Q: The target is an ECF-subfamily RNA polymerase sigma-70 factor.

Target sequence: MTDTQLLKRYQQDGDQQWMGILLERYTLLLLGVCMKYLKNEEEARDCVQQIYLKVLTDINKHQVTYFKSWLYMVAKNESLMRLRNRQNKQVKELQDEHHPHQPAQPNGELLEQETTLSLLEESIQELNEEQRLSVSLFYLQKMSYQQISDRTGFSLLQVKSYIQNGKRNLRLMLERKLKDRTT

Starting binder: SDEEERRIAAAREIAGLMSILESAAGSGSAMISGIIAGDDELAQRKLRQFLRLALRFRRKSLEFARRFKNDSSAEEYKRLFRSFRDKMDRIVS

Folding the sequences together gives this model.
Amino acid sequence: MTDTQLLKRYQQDGDQQWMGILLERYTLLLLGVCMKYLKNEEEARDCVQQIYLKVLTDINKHQVTYFKSWLYMVAKNESLMRLRNRQNKQVKELQDEHHPHQPAQPNGELLEQETTLSLLEESIQELNEEQRLSVSLFYLQKMSYQQISDRTGFSLLQVKSYIQNGKRNLRLMLERKLKDRTT
Amino acid sequence: SDEEERRIAAAREIAGLMSILESAAGSGSAMISGIIAGDDELAQRKLRQFLRLALRFRRKSLEFARRFKNDSSAEEYKRLFRSFRDKMDRIVS
Repeated sequence: MTDTQLLKRYQQDGDQQWMGILLERYTLLLLGVCMKYLKNEEEARDCVQQIYLKVLTDINKHQVTYFKSWLYMVAKNESLMRLRNRQNKQVKELQDEHHPHQPAQPNGELLEQETTLSLLEESIQELNEEQRLSVSLFYLQKMSYQQISDRTGFSLLQVKSYIQNGKRNLRLMLERKLKDRTT
Repeated sequence: SDEEERRIAAAREIAGLMSILESAAGSGSAMISGIIAGDDELAQRKLRQFLRLALRFRRKSLEFARRFKNDSSAEEYKRLFRSFRDKMDRIVS
């Protein structure tokens, strides 16, 4: 059964068995997220238990269309709250807690991480073969233009051109893709 | 129980992989900033840092997939890490 089907059945009849299936399906996700932030096995287990209780309390208070994404957000927020509370014995910065607003990052760091890697991948793949090879050797292996010329068989003038044009093309592509993502 | 112990072990590996992924993406963001600013030294340093993290991510994510090969609850993470592994490979190739 899909998450949508289980959630609909739970919303229709209130039977806890449907929610139990949903939560068990995602226990490893929840534990993984809690472990990432808390870096403590027992605290992560406690955090997962609190997430279960929060889900059971809050699922009917919200229009939850995408259960997995919502659950990820709940788990991240609970983990960060626990981490902040643990640090508050040393730090007194609590200004954001008096503003009950949406979680800091609703879709979390995985979406941002995927976006960053995709920007790099797409921009590098859009270079022509000679530019990509020359720029890669220049940045990745810190080769001089002469070393790249020796390695590739390109002339020094070609290497200089490929690197300068490849760097410019990367900059322009990254600037455009970042503008499209943020606006 | 044995199942709970296996679940904790899988969660621990997932946490480590997600931490490496976060660090790699941070190096990627810094590399993008270096490229845009024309700062070749920053871009070179961050790309090398990214390479080290990508190699570690590749090794650990393949080990995770092998160790939890028959664990259906880990399947979504195996697919997620494969997707990131493939992206990282294409960046450094």

A: All structures and binding effects discussed here are computed predictions, not laboratory measurements.

Q: Would S73D be a step backward for this binder?

A: No, the prediction is more like standing still. Serine and aspartate both merely graze target L28 from helix 3, so the new charge seems to have little to act on. The start remains the template, the best design so far, on which each candidate is built.

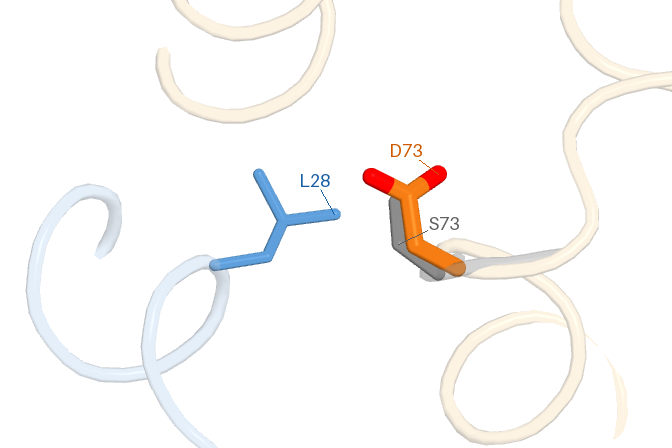
S73D beside target L28, with the old side chain gray, the new one orange and target residues blue. Throughout, dashed lines are the polar contacts of just the one model drawn; only those that persist from model to model count as bonds in the text.

Q: Would M18V, Q44E and I91V hurt the binder's grip?

A: Yes, they greatly weaken predicted binding. Binder residue 18 trades target L110 for Y72, E44 loses glutamine's hydrogen bond to the target's F138 backbone, and the shorter V91 no longer reaches target L117 and I124. Any of these could contribute.

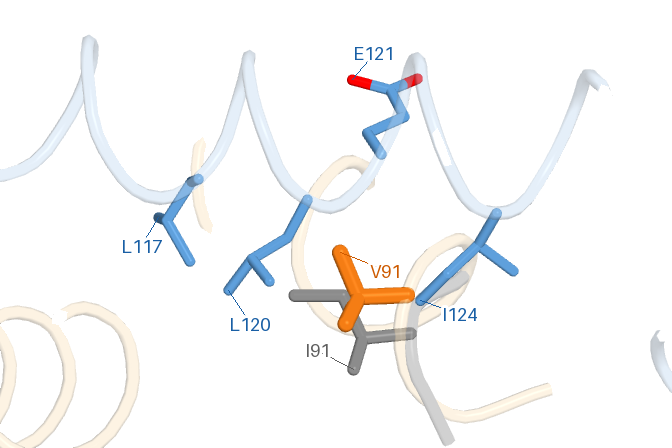
I91V with target L117, L120, E121 and I124.

Q: Relative to the template, is the G28A candidate a tighter or a looser binder?

A: Tighter, as modelled, and it becomes the template. Glycine only skims target T116 and L120, while alanine also brushes L117. Its methyl group may fill a little space, and alanine probably steadies helix 1 better than flexible glycine.

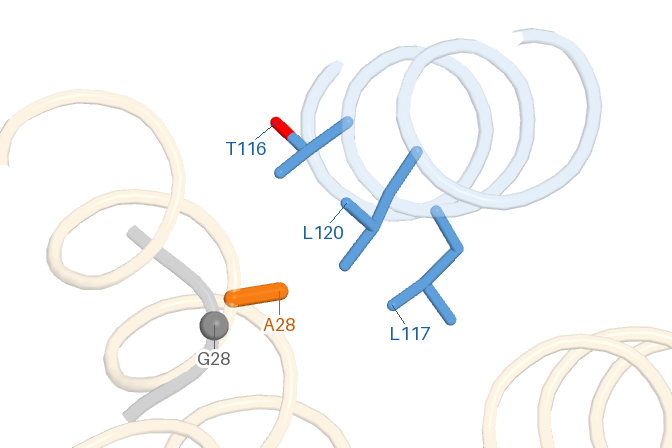
G28A with target T116, L117 and L120.

Q: Would D40G, A43I and K87G be a step backward?

A: Yes, predicted binding worsens sharply. The binder's D40 gives up a hydrogen bond to target Y139 and a salt bridge to K167, and its K87 a hydrogen bond to target S118. Isoleucine keeps alanine's contact with Y139. The glycines probably cost both polar pairing and helix stability.

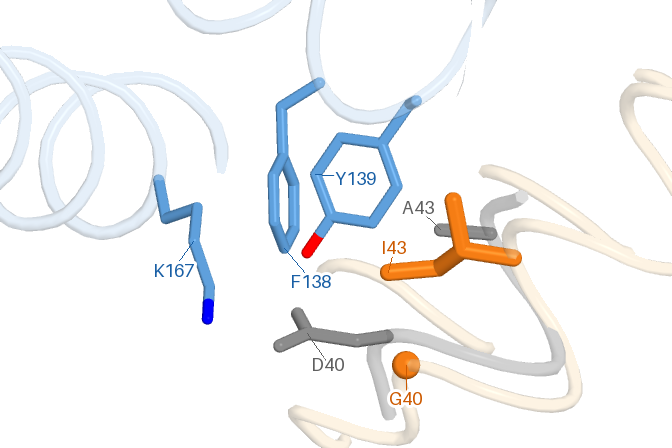
D40G and A43I with target F138, Y139 and K167.

Q: Would A11F, Q44I and S73Y hurt the grip on the target?

A: Yes, they are expected to weaken it. Binder F11 adds contacts with target M35 and E41, and tyrosine at 73 still only grazes target L28. Isoleucine's side chain cannot hydrogen-bond to the target's F138 backbone, one plausible cost.

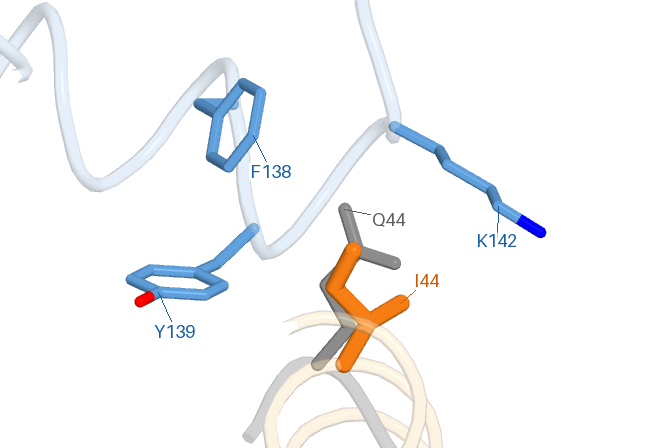
Q44I with target F138, Y139 and K142.

Q: Is the candidate with I14W, I32F and F84Y tighter or looser than the template?

A: Much looser, by prediction. Binder W14 leaves target L28 for L29, G32 and V33, binder F32 adds target T116, and binder Y84 keeps phenylalanine's partners. Meanwhile binder I35 and M88 lose target L174 and L117, respectively, suggesting that the added bulk disturbs the fit nearby.

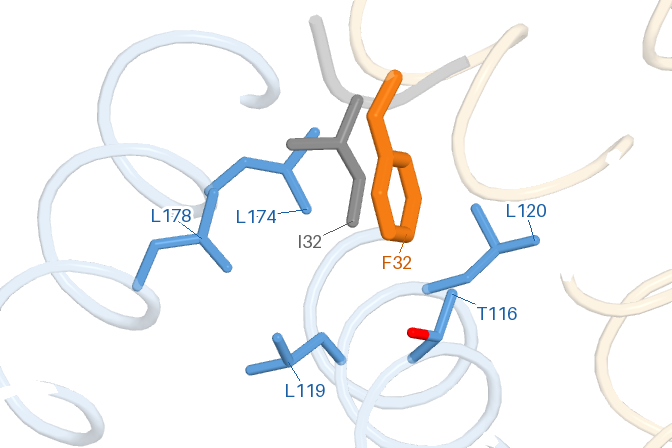
I32F with target T116, L119, L120, L174 and L178.

Q: Would E22W alone set the binder back?

A: Yes, a long way in computed binding. Tryptophan lies against target Y72 and hydrogen-bonds to Q113, but glutamate's salt bridge to target K36 disappears. Even with the target's acidic E109 close by, this spot appears to suit a carboxylate better than a large ring.

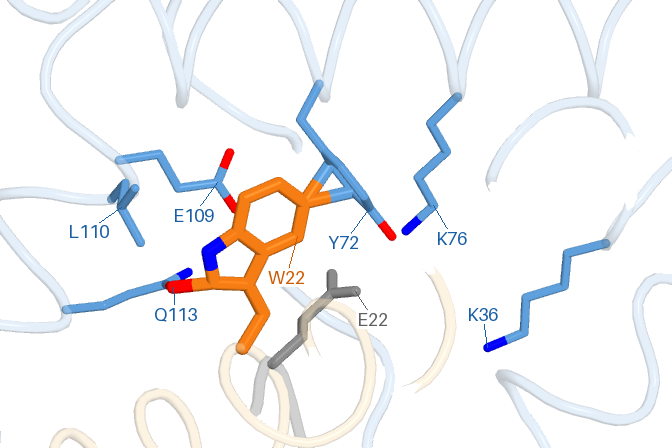
E22W with target K36, Y72, K76, E109, L110 and Q113.

Q: Would I8L, L80Y and F84Y hurt the binder's grip?

A: No, they are predicted to improve it, and this candidate becomes the template. Binder L8 adds target M35, while binder Y84 stays against target E114 and L117. Position 80, hardly engaged before, now meets target K68, which loses its salt bridge to binder E76. An aromatic ring can rest favorably along a lysine, though no edit can take sole credit.

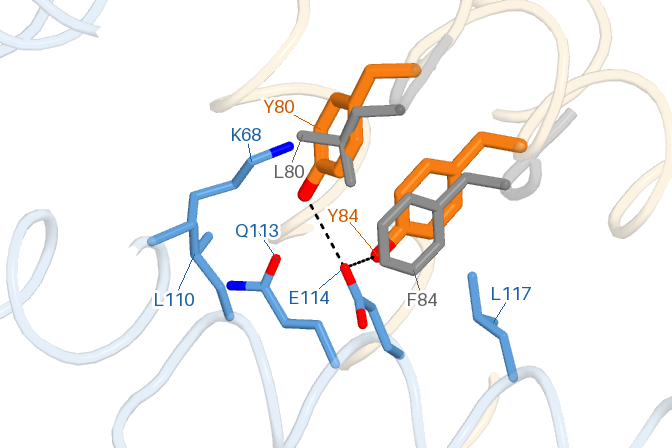
F84Y and L80Y with target K68, L110, Q113, E114 and L117.

Q: Do L8I, E76A and Y80L make a tighter or a looser binder?

A: Far looser, as modelled. Isoleucine at 8 loses target L31, and leucine at 80 scarcely reaches target K68, which may matter. Binder position 76 has no stable partner before or after, so contacts cannot explain any part it plays.

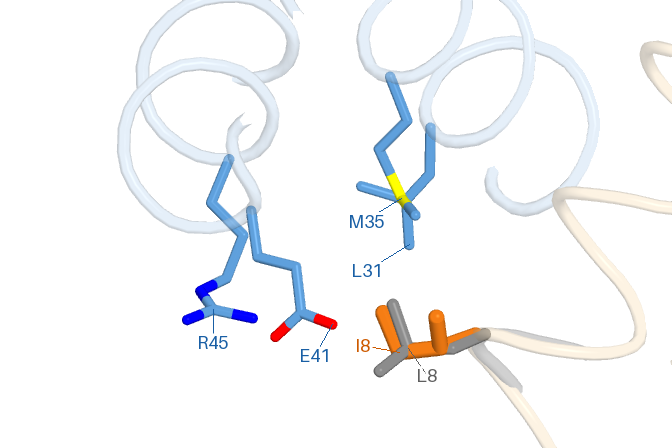
L8I with target L31, M35, E41 and R45.

Q: Would M18Y, E22Y and Y80D be a step backward?

A: Yes, predicted binding worsens. Binder residue 18 shifts from target L110 to K36. Tyrosine at 22 forfeits the salt bridge that glutamate makes with target K76 in this template, and aspartate at 80 leaves target K68. Losing these lysine partners may contribute.

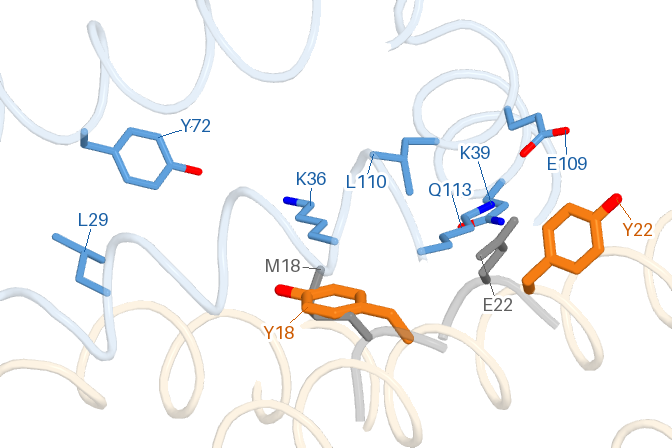
E22Y and M18Y with target L29, K36, K39, Y72, E109, L110 and Q113.

Q: Would E22T, I36K and Q44W hurt its hold on the target?

A: Yes, severely, according to the prediction. Threonine gains a hydrogen bond to target Q113 but loses the bridge to K76. Lysine abandons isoleucine's contacts with target L174 and E175. Tryptophan meets target Y139 and K167 without bonding to the F138 backbone. The new contacts seem poor substitutes.

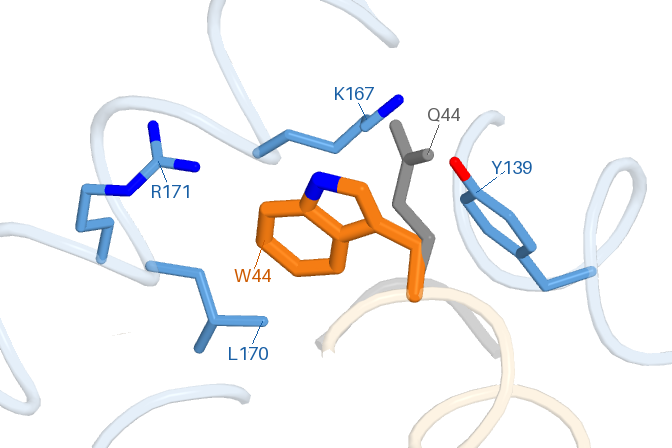
Q44W with target Y139, K167, L170 and R171, the old binder laid onto the new pose.

Q: Is the R7Y, R48M and Y84K candidate tighter or looser than the template?

A: Looser, the prediction says. Replacing the arginines removes like charges near target R45 and K142, and binder K84 pairs with target E114. However, position 84 loses target L117, and binder L8 loses target M35 and E41. Better charge matching apparently fails to make up for lost packing.

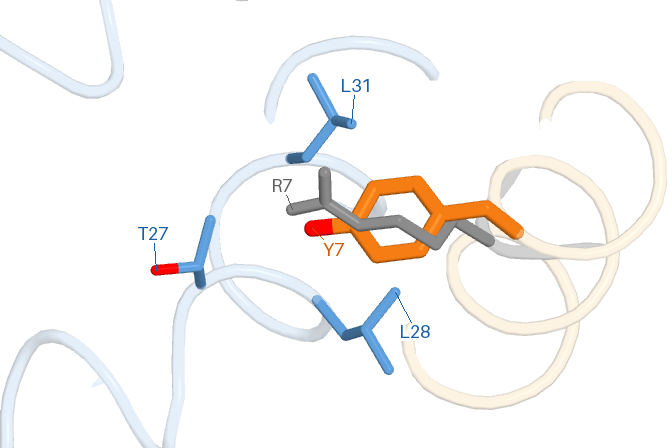
R7Y with target T27, L28 and L31.

Q: Would L8K, A25S and K87R be a step backward?

A: Yes, modelled binding declines. Lysine at 8 forms a salt bridge with target E41 but leaves L31 and M35. Serine keeps alanine's contact with target Q113. Arginine adds a bridge to target E114 while losing the S118 hydrogen bond. Again, extra salt bridges do not seem to compensate.

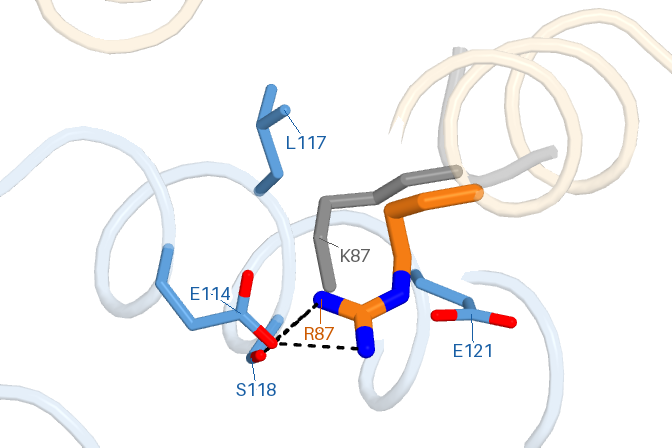
K87R with target E114, L117, S118 and E121.

Q: Would E22F, Q44E and A74V hurt the binder's grip?

A: Yes, it is expected to weaken greatly. Phenylalanine nestles among target S69, Y72, M73, L110 and Q113, but forms no salt bridge with K76. Binder E44 loses target Y139 and the F138 backbone bond, and valine only skims target L28. The missing polar links are plausible causes.

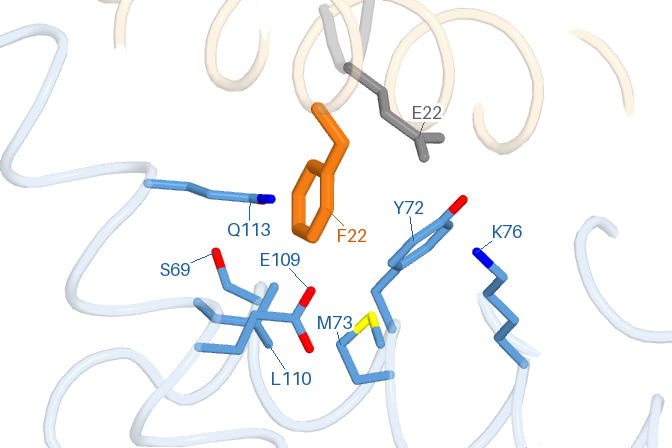
E22F with target S69, Y72, M73, K76, E109, L110 and Q113.

Q: With D40W, R48E and Y80A, is binding tighter or looser?

A: Far looser, as computed. Binder E48 turns a like-charge encounter with target K142 into a salt bridge. But tryptophan loses aspartate's polar bonds to target Y139 and K167, and alanine cannot reach target K68. Those losses probably outweigh the gain.

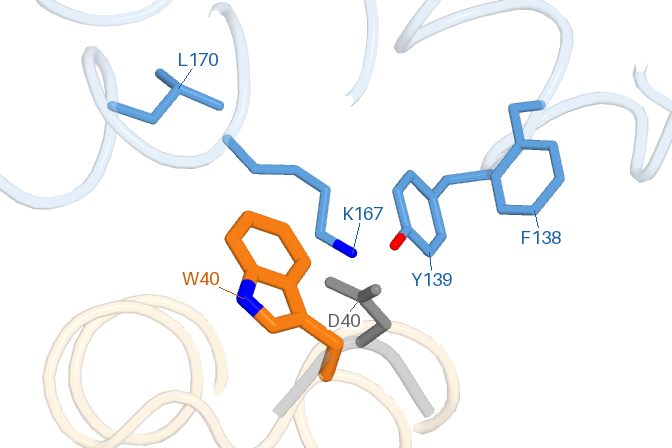
D40W with target F138, Y139, K167 and L170.

Q: Would L8I, L47G and Y77M be a step backward?

A: No, a predicted step forward, giving a new template. Binder I8 retains only target E41, and methionine at 77 drops tyrosine's hydrogen bonds to the target's R25 and L29 backbone. Glycine at 47 largely vacates target Y139 and L140, which binder M31 now contacts. That rearrangement may help, but the contacts do not clearly explain the gain.

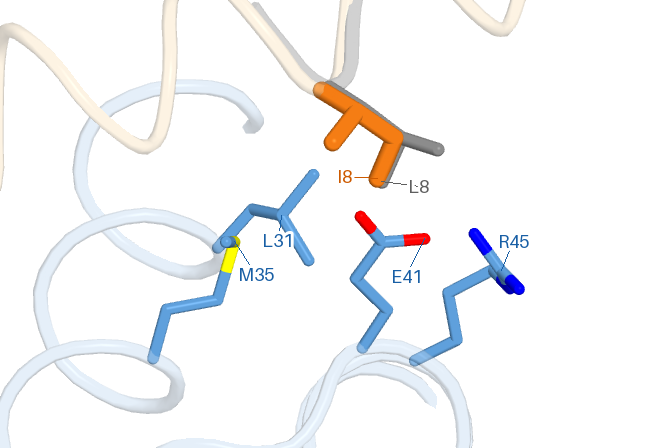
L8I with target L31, M35, E41 and R45.

Q: Which design is best overall?

A: This last template, which is predicted to bind far better than the start, with a confidently modelled interface. It carries G28A, L47G, Y77M, L80Y and F84Y, with position 8 back to isoleucine.

Final binder: SDEEERRIAAAREIAGLMSILESAAGSASAMISGIIAGDDELAQRKGRQFLRLALRFRRKSLEFARRFKNDSSAEEMKRYFRSYRDKMDRIVS

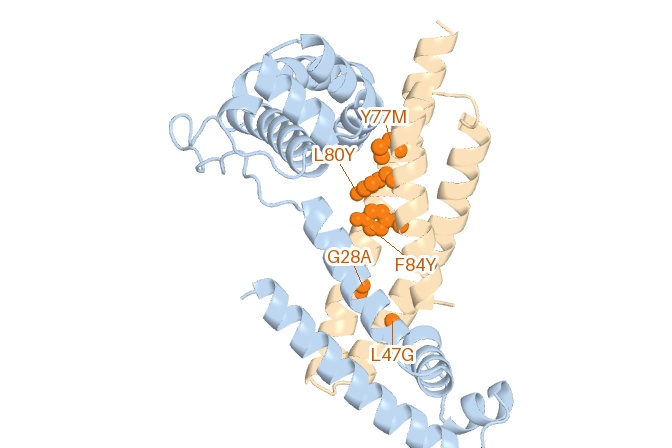
The final complex, target pale blue and binder pale orange, with side chains that differ from the start as orange spheres.

Q: What does this target want from a binder?

A: The predictions favor a hydrophobic face, with binder M31, I32, I35, F50, M88 and I91 covering target L117, L120, Y139 and L174. Alanine is preferred over glycine at binder position 28, the only gain traced to a single edit. The best design also has tyrosines at 80, against target K68, and at 84, against target E114 and L117. Like its G47 and M77, these are supported only in combination.

Around that face, the predictions favor specific polar partners: binder D40 for target K167, binder Q44 for the target's F138 backbone, binder K87 for target S118 and E121, and binder E22 for target K36 or K76. Every candidate replacing one of these fares worse, although only E22W isolates the effect. The predictions argue against trading these side chains for bulk, or giving up hydrophobic contact merely to add a salt bridge.